# Mutating an antibody Fv against a putative acetyltransferase

An arginine on a helix of the target, a putative acetyltransferase, sat where both chains of the starting Fv could reach it. All structures and outcomes here were computational: a model's prediction, rather than an assay, decided each comparison.

Target sequence: MEVIHDKVNNRFVINIDGLDSFVEYSLNEKEMNLYHTYTPPQLRGKGLAEKVVLSAIEYAKENSLKVIPSCSYVAVFMQRHPEYSELLK

Starting Fv: VH: QVQLQQSGAELVKPGASVKLSCKASGYTFTDSALQWVKQRPGQGLEWIGEIIPVDEDANYNQKFKGKATLTVDTSSSTAYMQLSSLTSEDSAVYYCANYYGYIVYWGQGTTLTVSS VL: DVVMTQTPLSLPVSLGDQASISCRSSQSLPKSSSELGLHWYLQKPGQSPKLLIYKASNRASGVPDRFSGSGSGTDFTLKISRVEAEDLGVYFCSQLFNSSTTFGGGTKLEIK

This is the structural model for those sequences.
């Protein structure tokens, strides 16, 4: 399952059987605000939220962006991954 | 005040399954991961796995895959761990713990005894 | 998987002694990552573990300043400058990395 960076809608997304699991962001020149994470109930428990958030984090790292963890999933993710703590604003 | 109240002691037979509970209060249940830890008598701590309540996403120590299943009921702020195909090696105290960048609050533990 | 090795397994002391407990990781993690994920717990007899030191060197709320943590990379140390009776119990280190937690085997601090 591949994560797609949907730059038109400002999100990282996995589509399975017509259902989207994603994280949405807003962006300025220095910061990526990850403000909404969603996984449809039919797709929960498969690790999809982790995959889309990880892709967003790696994009922020590659582009020298600080991360603002505005939704609870991303906040917990950043707590669980001290290896990415330098990206926190 | 954060509290993690665990279910009472269990005595079960080999080959059975058991479901342990951990009720959280004093914080927003969906704001942290909830972890499970095993401690056999006189021995150290083993991390079993964690569950992130907002997405119900669970991550397991490889040693416990197929043994432990983590679930939550967010409406009651309760986490569950089911242990299957029980053997005497599963006799232990099991802790739940909440996580805010490190483990901060631990439940009181649930003693599981697997005996024929 | 990271393996955390604690030494010694048992540490007999007299009250008032200095105590030192070592924790080593099996993998070389990035320095900042290893320190941010390295924590210490104390478990007194019949009780749940309690947080003592977080992120290698920060004392948790209510922990006396006779406790200090230090170290980096693969090697971490917990020191107690003057052991008191309330300090007796089993000490555990833990390492968080990539959403996985590994505990050290424990060190029992006990009276000679």
């Amino acid at each position: 399952m591949e994560v797609i960076h949907d730059k038109v809608n400002n999100r990282f997304v996995i589509n399975i059987d017509g259902l989207d699991s994603f994280v949405e962001y807003s962006l300025n020149e220095k910061e990526m605000n990850l403000y909404h994470t969603y996984t449809p109930p039919q797709l929960r428990g498969k690790g999809l939220a982790e995959k889309v958030v990880l892709s967003a984090i790696e994009y922020a790292k590659e582009n020298s962006l600080k991360v603002i963890p505005s939704c609870s999933y991303v906040a917990v993710f950043m707590q669980r991954h001290p290896e990415y703590s330098e990206l926190l604003k | 005040q954060v509290q993690l109240q665990q279910s009472g002691a269990e005595l079960v037979k080999p080959g059975a399954s058991v479901k342990l509970s951990c009720k959280a209060s004093g914080y927003t249940f969906t704001d942290s991961a909830l972890q499970w830890v095993k401690q056999r008598p006189g021995q150290g701590l083993e991390w079993i796995g964690e569950i992130i309540p907002v997405d119900e996403d669970a991550n397991y120590n490889q040693k416990f895959k197929g043994k432990a299943t983590l679930t939550v009921d967010t409406s009651s702020s309760t986490a569950y761990m089911q242990l299957s195909s029980l053997t005497s090696e599963d006799s232990a105290v099991y802790y739940c713990a909440n996580y805010y960048g490190y483990i901060v609050y631990w439940g009181q533990g649930t003693t599981l005894t697997v005996s024929s | 998987d990271v393996v955390m090795t604690q030494t010694p397994l048992s540490l007999p002391v007299s009250l008032g002694d200095q105590a030192s407990i070592s924790c080593r990781s099996s993998q070389s993690l990035p320095k900042s990552s290893s320190e941010l994920g390295l924590h210490w717990y104390l478990q007194k007899p019949g009780q749940s573990p309690k947080l003592l030191i977080y992120k290698a060197s920060n004392r948790a709320s209510g922990v006396p300043d006779r406790f200090s943590g230090s170290g980096s990379g693969t090697d971490f140390t917990l020191k107690i400058s003057r052991v008191e009776a309330e300090d007796l119990g089993v000490y555990f280190c833990s390492q968080l990395f990539n959403s996985s937690t590994t505990f050290g085997g424990g060190t029992k601090l006990e009276i000679k």

Numbering runs sequentially along the target, the heavy chain (HC) and the light chain (LC). That arginine, target Arg80, formed a salt bridge with HC Glu50 and also met HC Tyr99, LC Leu96 and LC Ser99. CDR-H2 lay against target Tyr73, while CDR-L3 reached target Pro82 and Glu83. Each variant was built on and compared with the current lead, initially the starting Fv.

## HC D55Y + LC S32R

With HC D55Y + LC S32R, predicted association was strongly favored over the starting Fv, and this variant became the current lead. In CDR-H2, Asp55 had hydrogen-bonded to target Thr39 and touched Tyr73. Tyr55 nestled among target Thr37, Tyr38, Thr39, Arg44, Ala49 and Tyr73, hydrogen-bonding to the Thr37 side chain and the backbones of Thr37, Tyr38 and Gly45. LC Arg32 lost the serine's bond to target Glu86 and found no steady partner. A large ring with a polar tip filling this pocket was the likelier cause, although neither mutation was tested alone.

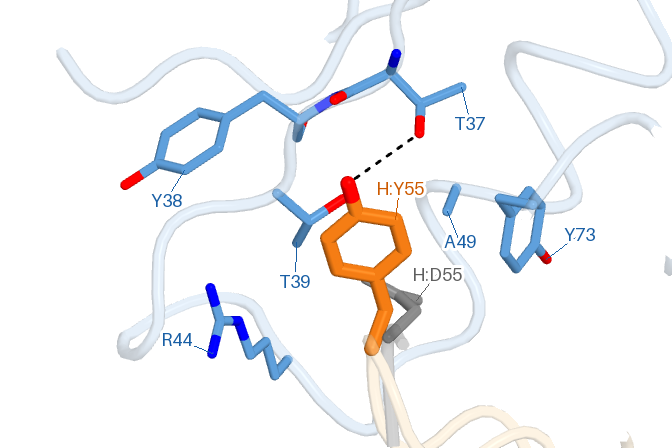
HC D55Y, with the old side chain gray, the new one orange, and target Thr37, Tyr38, Thr39, Arg44, Ala49 and Tyr73 blue. Throughout, dashed lines are the polar contacts of just the one model drawn; the text follows the consensus of the predictions, so the two can differ.

## HC I52F + HC Y99H

Bearing HC I52F + Y99H, the binder was predicted to bind much less strongly, and the lead stood. Phe52, like the isoleucine, touched target Tyr73 and Val76, but His99 in CDR-H3 lay against Val76 where the tyrosine had met Arg80. The Fv shifted, and HC Tyr55 lost its bond to the target Thr37 backbone. Either a bulkier residue 52 or a smaller ring at 99 could have upset the fit.

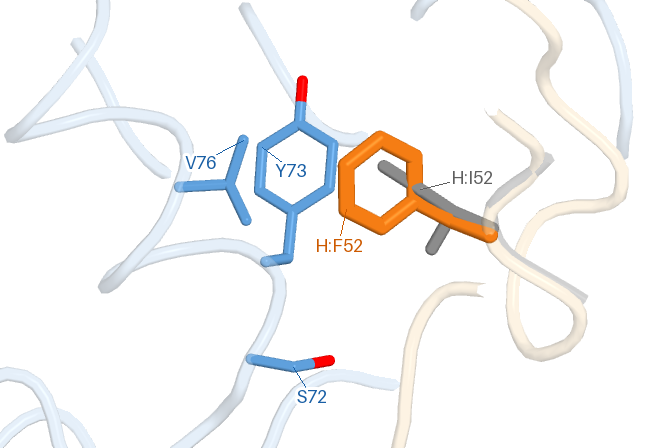
HC I52F near target Ser72, Tyr73 and Val76, with the old binder overlaid on the new pose.

## HC V54D + HC G101N

The predicted result of HC V54D + G101N was a large loss, so both were dropped. Val54 had rested on target Tyr73, whereas Asp54 held no lasting contact. Asn101 only grazed target Gln79, losing the glycine's backbone hydrogen bond. HC Tyr55 also lost bonds to target Thr37 and Tyr38. A carboxylate was probably a poor substitute for a nonpolar group beside the Tyr73 ring.

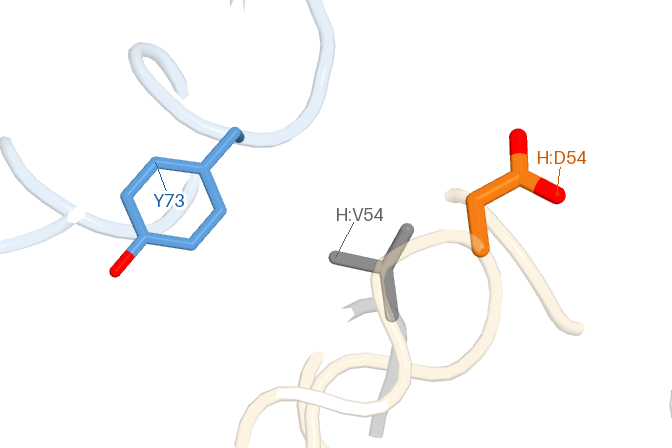
HC V54D beside target Tyr73.

## HC Y55D + LC N98Q

Modelled engagement by HC Y55D + LC N98Q waned sharply, and the lead was kept. Asp55 recovered its bond to target Thr39 but gave up Thr37, Tyr38, Arg44 and Gly45. LC Gln98 preserved the asparagine's backbone bond to target Glu83, although neighboring LC Phe97 lost contact there. The emptied pocket seemed the main cost.

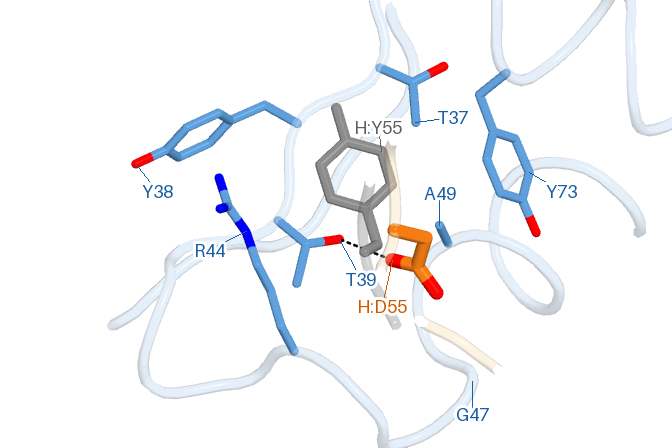
HC Y55D among target Thr37, Tyr38, Thr39, Arg44, Gly47, Ala49 and Tyr73.

## HC Y55F + LC L96Y

For HC Y55F + LC L96Y, predicted affinity declined steeply, and neither was retained. The complex could not be modelled reliably, leaving the new contacts unknown. Phe55 lacked the hydroxyl available for bonding in the target Thr37 pocket, while Tyr96 added bulk where leucine had fitted against target Arg80 and Pro82. Either might have been responsible.

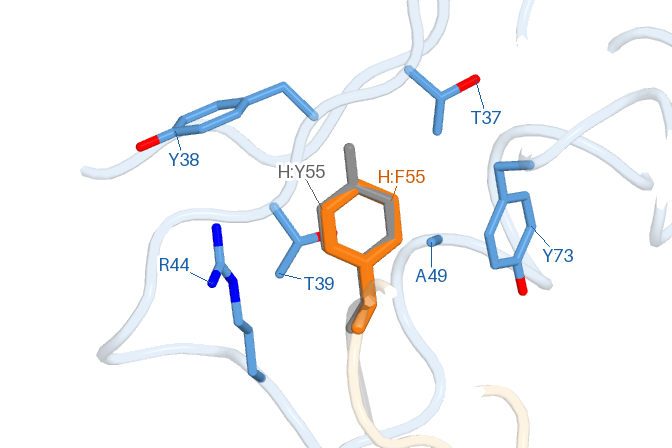
HC Y55F with target Thr37, Tyr38, Thr39, Arg44, Ala49 and Tyr73.

## HC D31Y + HC I52V

Variant HC D31Y + I52V behaved as a much weaker binder in the prediction and was set aside. In CDR-H1, Asp31 had only brushed target Ser72 and Val76; Tyr31 met target Asn9 in a different binding orientation. Val52 lost the isoleucine's contacts with target Tyr73 and Val76. Together with the phenylalanine variant, this hinted that position 52 needed a closely matched size.

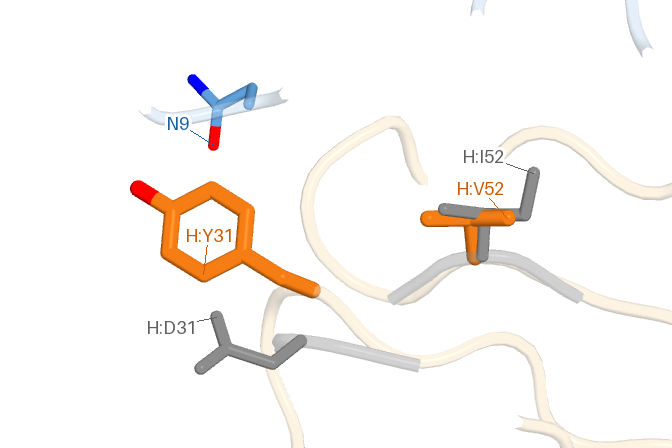
HC D31Y + I52V and target Asn9, with the old binder overlaid on the new pose.

## HC S32K + HC Y100F

With HC S32K + Y100F, predicted association was heavily disfavored, leaving the lead unchanged. Ser32 had skimmed target Val76, and Lys32 skimmed Ser72 instead. Phe100 lost the tyrosine's faint contact with target Gln79. The Fv moved, loosening HC Glu50 from target Arg80 and HC Val54 from Tyr73. The marginal original contacts did not explain so large an effect.

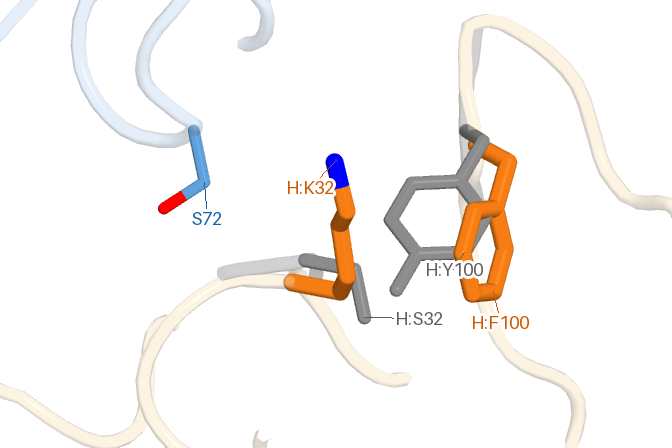
HC S32K + Y100F and target Ser72, with the old binder overlaid on the new pose.

## HC E50Q + LC F97W

Bearing HC E50Q + LC F97W, the Fv was expected to bind far more weakly and was discarded. No dependable binding geometry emerged. Gln50 kept the glutamate's shape but lacked the charge for a salt bridge with target Arg80, a plausible cause. Trp97, which enlarged a ring that had lain against target Glu83, could also have contributed.

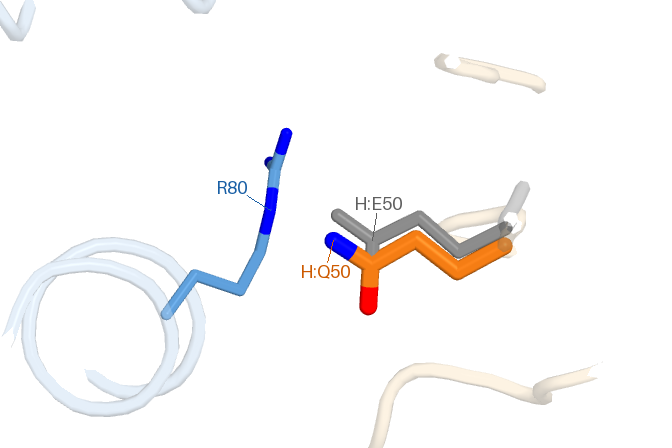
HC E50Q beside target Arg80.

## LC N98H + LC S99W

The computed outcome for LC N98H + S99W was a large loss, and the lead stayed. Asn98 and Ser99 had used their backbones to hydrogen-bond to target Glu83 and Arg80, respectively, with Ser99 also touching His81. The variant's placement was too uncertain to read. Its rings may have crowded this close approach by CDR-L3.

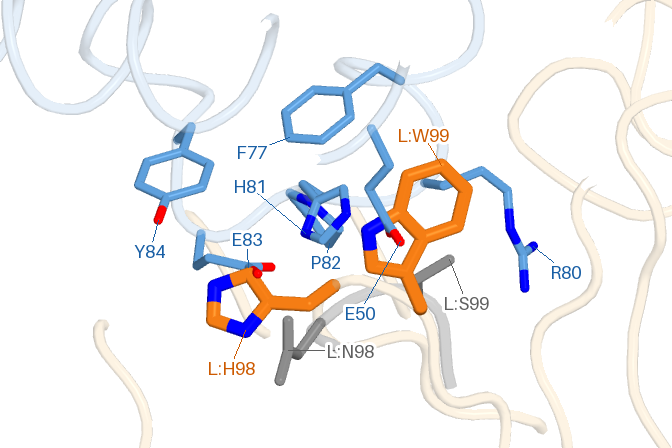
LC S99W + N98H laid onto the earlier pose, near target Glu50, Phe77, Arg80, His81, Pro82, Glu83 and Tyr84.

## HC E50V + LC L36F

Predicted engagement by HC E50V + LC L36F fell markedly, so neither was adopted. This complex could not be placed with confidence. In CDR-L1, Phe36 replaced a leucine at the fringe of target Pro82 and Ser85. Val50, like glutamine before it, removed the charge facing target Arg80, strengthening the inference that the salt bridge mattered.

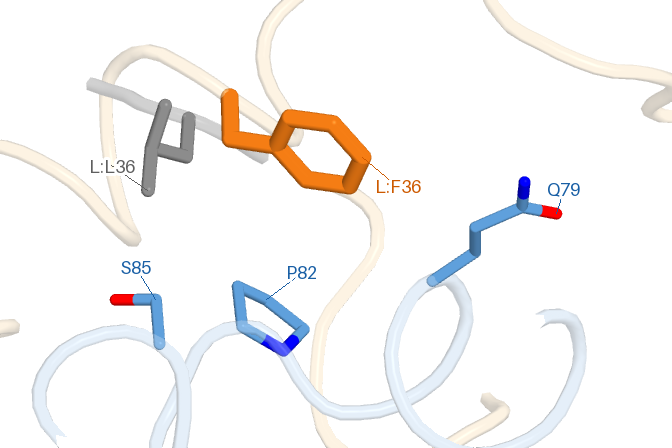
LC L36F laid onto the earlier pose, near target Gln79, Pro82 and Ser85.

## HC V54L + LC N58E

For HC V54L + LC N58E, predicted affinity improved, and the variant became the current lead. Leu54 kept the valine's contact with target Tyr73, and CDR-L2 position 58 had no steady target contact before or after. HC Tyr55 even lost its bond to the target Tyr38 backbone in this model. Leucine may have covered the Tyr73 ring better, but the contacts did not explain the gain.

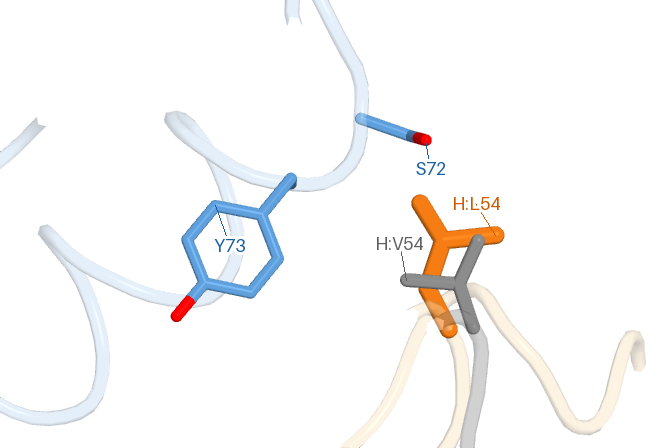
HC V54L beside target Ser72 and Tyr73.

## LC N98K + LC S100I

Variant LC N98K + S100I behaved as an improved binder in the prediction and took over as the current lead. Lys98 retained the backbone bond to target Glu83 and now also lay against that residue. A positive charge plausibly suited this acidic neighbor, although no salt bridge appeared. Ile100, like the serine, had no steady target contact. Elsewhere, HC Asp31 gained a bond to target Ser72, and LC Ser33 reached Pro82.

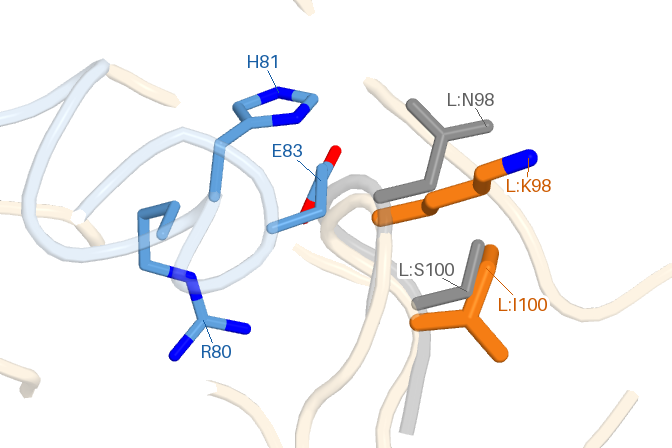
LC N98K + S100I near target Arg80, His81 and Glu83.

## HC L54V + HC Y55L

With HC L54V + Y55L, predicted association was disfavored, and the lead was retained. Val54 still touched target Tyr73. Leu55 reached target Thr37, Tyr38 and Tyr73 but made none of the tyrosine's hydrogen bonds, and HC Asp57 lost hold of target Gly47. Nonpolar bulk alone apparently did not satisfy the pocket.

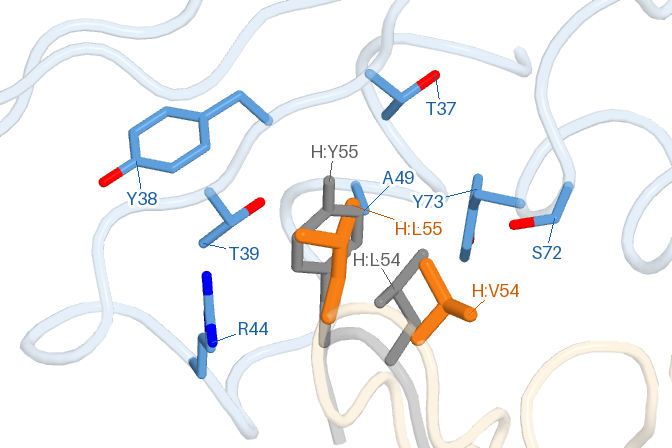
HC Y55L + L54V with target Thr37, Tyr38, Thr39, Arg44, Ala49, Ser72 and Tyr73.

## HC Y55D + LC F97Y

Bearing HC Y55D + LC F97Y, the binder was predicted to bind less strongly and was not kept. LC Tyr97 met target Glu83 as phenylalanine had. Asp55 retained target Gly45, Ala49 and Tyr73 but left the rest of the pocket, while HC Asp57 lost bonds to target Glu50 and Tyr73. The short side chain again seemed the likelier cause.

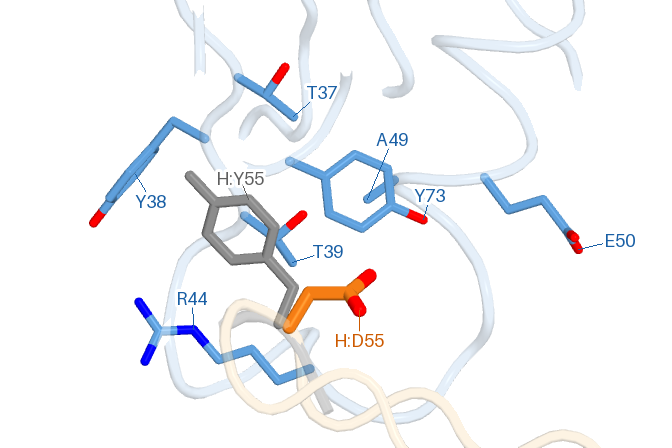
HC Y55D among target Thr37, Tyr38, Thr39, Arg44, Ala49, Glu50 and Tyr73.

## HC L54F + HC Y55L

The prediction for HC L54F + Y55L was a large loss, so the lead remained. Phe54 added target Ser72 to its Tyr73 contact, but Leu55 again lacked hydrogen bonds, and HC Glu56 left target Arg44. The milder loss with Val54 beside the same Leu55 suggested that a ring at 54 fitted poorly despite touching more.

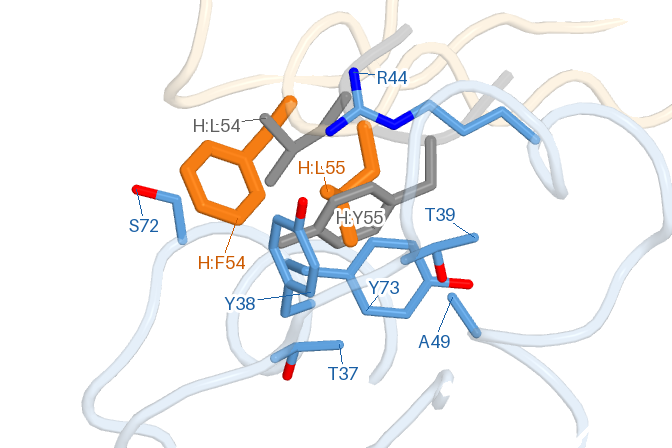
HC Y55L + L54F with target Thr37, Tyr38, Thr39, Arg44, Ala49, Ser72 and Tyr73.

## LC S99R + LC T101V

Modelled engagement by LC S99R + T101V waned, and both were dropped. Arg99 kept the serine's backbone bond to target Arg80 and added a salt bridge to target Glu50. Val101, like threonine, only grazed Arg80. However, HC Asp57 now sat near the like charge of target Glu50 and lost its bond to Gly47. That disturbance may have outweighed the new ion pair.

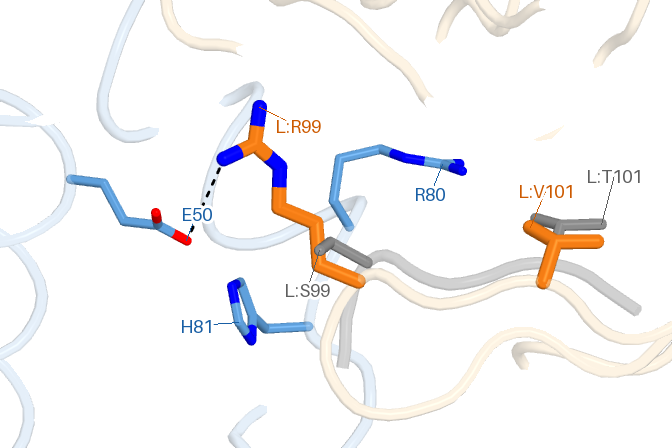
LC S99R + T101V near target Glu50, Arg80 and His81.

## The final design

The best design carried HC V54L + D55Y and LC S32R + N58E + N98K + S100I. It was predicted to bind far better than the starting Fv, through a confidently modelled interface.

Final Fv: VH: QVQLQQSGAELVKPGASVKLSCKASGYTFTDSALQWVKQRPGQGLEWIGEIIPLYEDANYNQKFKGKATLTVDTSSSTAYMQLSSLTSEDSAVYYCANYYGYIVYWGQGTTLTVSS VL: DVVMTQTPLSLPVSLGDQASISCRSSQSLPKRSSELGLHWYLQKPGQSPKLLIYKASERASGVPDRFSGSGSGTDFTLKISRVEAEDLGVYFCSQLFKSITTFGGGTKLEIK

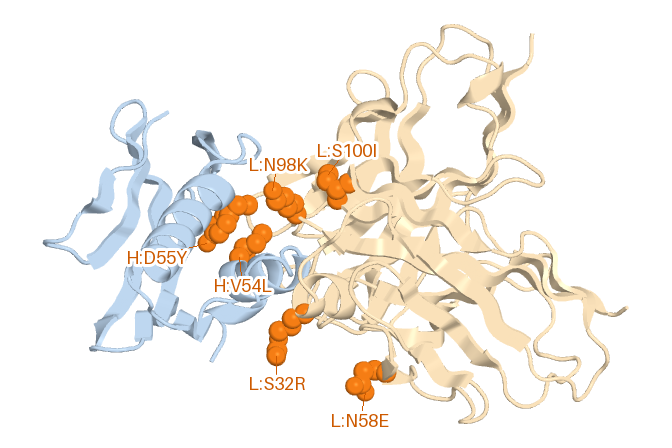
The final complex, with the target pale blue, the binder pale orange and the mutated side chains as orange spheres.

## What the target wanted

Because mutations came in pairs, these preferences were inferences. The predictions favored tyrosine at HC 55, supplying both a ring and hydrogen bonds to the pocket around target Thr37, Tyr38 and Tyr73. They favored medium aliphatic side chains at HC 52 and 54 against Tyr73, with HC Asp57 bonding to that tyrosine and nearby backbone.

Around target Arg80, they favored a negative charge at HC 50, tyrosine at HC 99 and leucine at LC 96. Along target Arg80 to Glu83, they favored CDR-L3 backbone hydrogen bonds, with a small serine at LC 99 and lysine at LC 98.

The predictions argued against replacing HC Tyr55, neutralizing HC Glu50, putting an acid or a ring at HC 54, resizing HC 52, or adding bulk at LC 96, 97 or 99.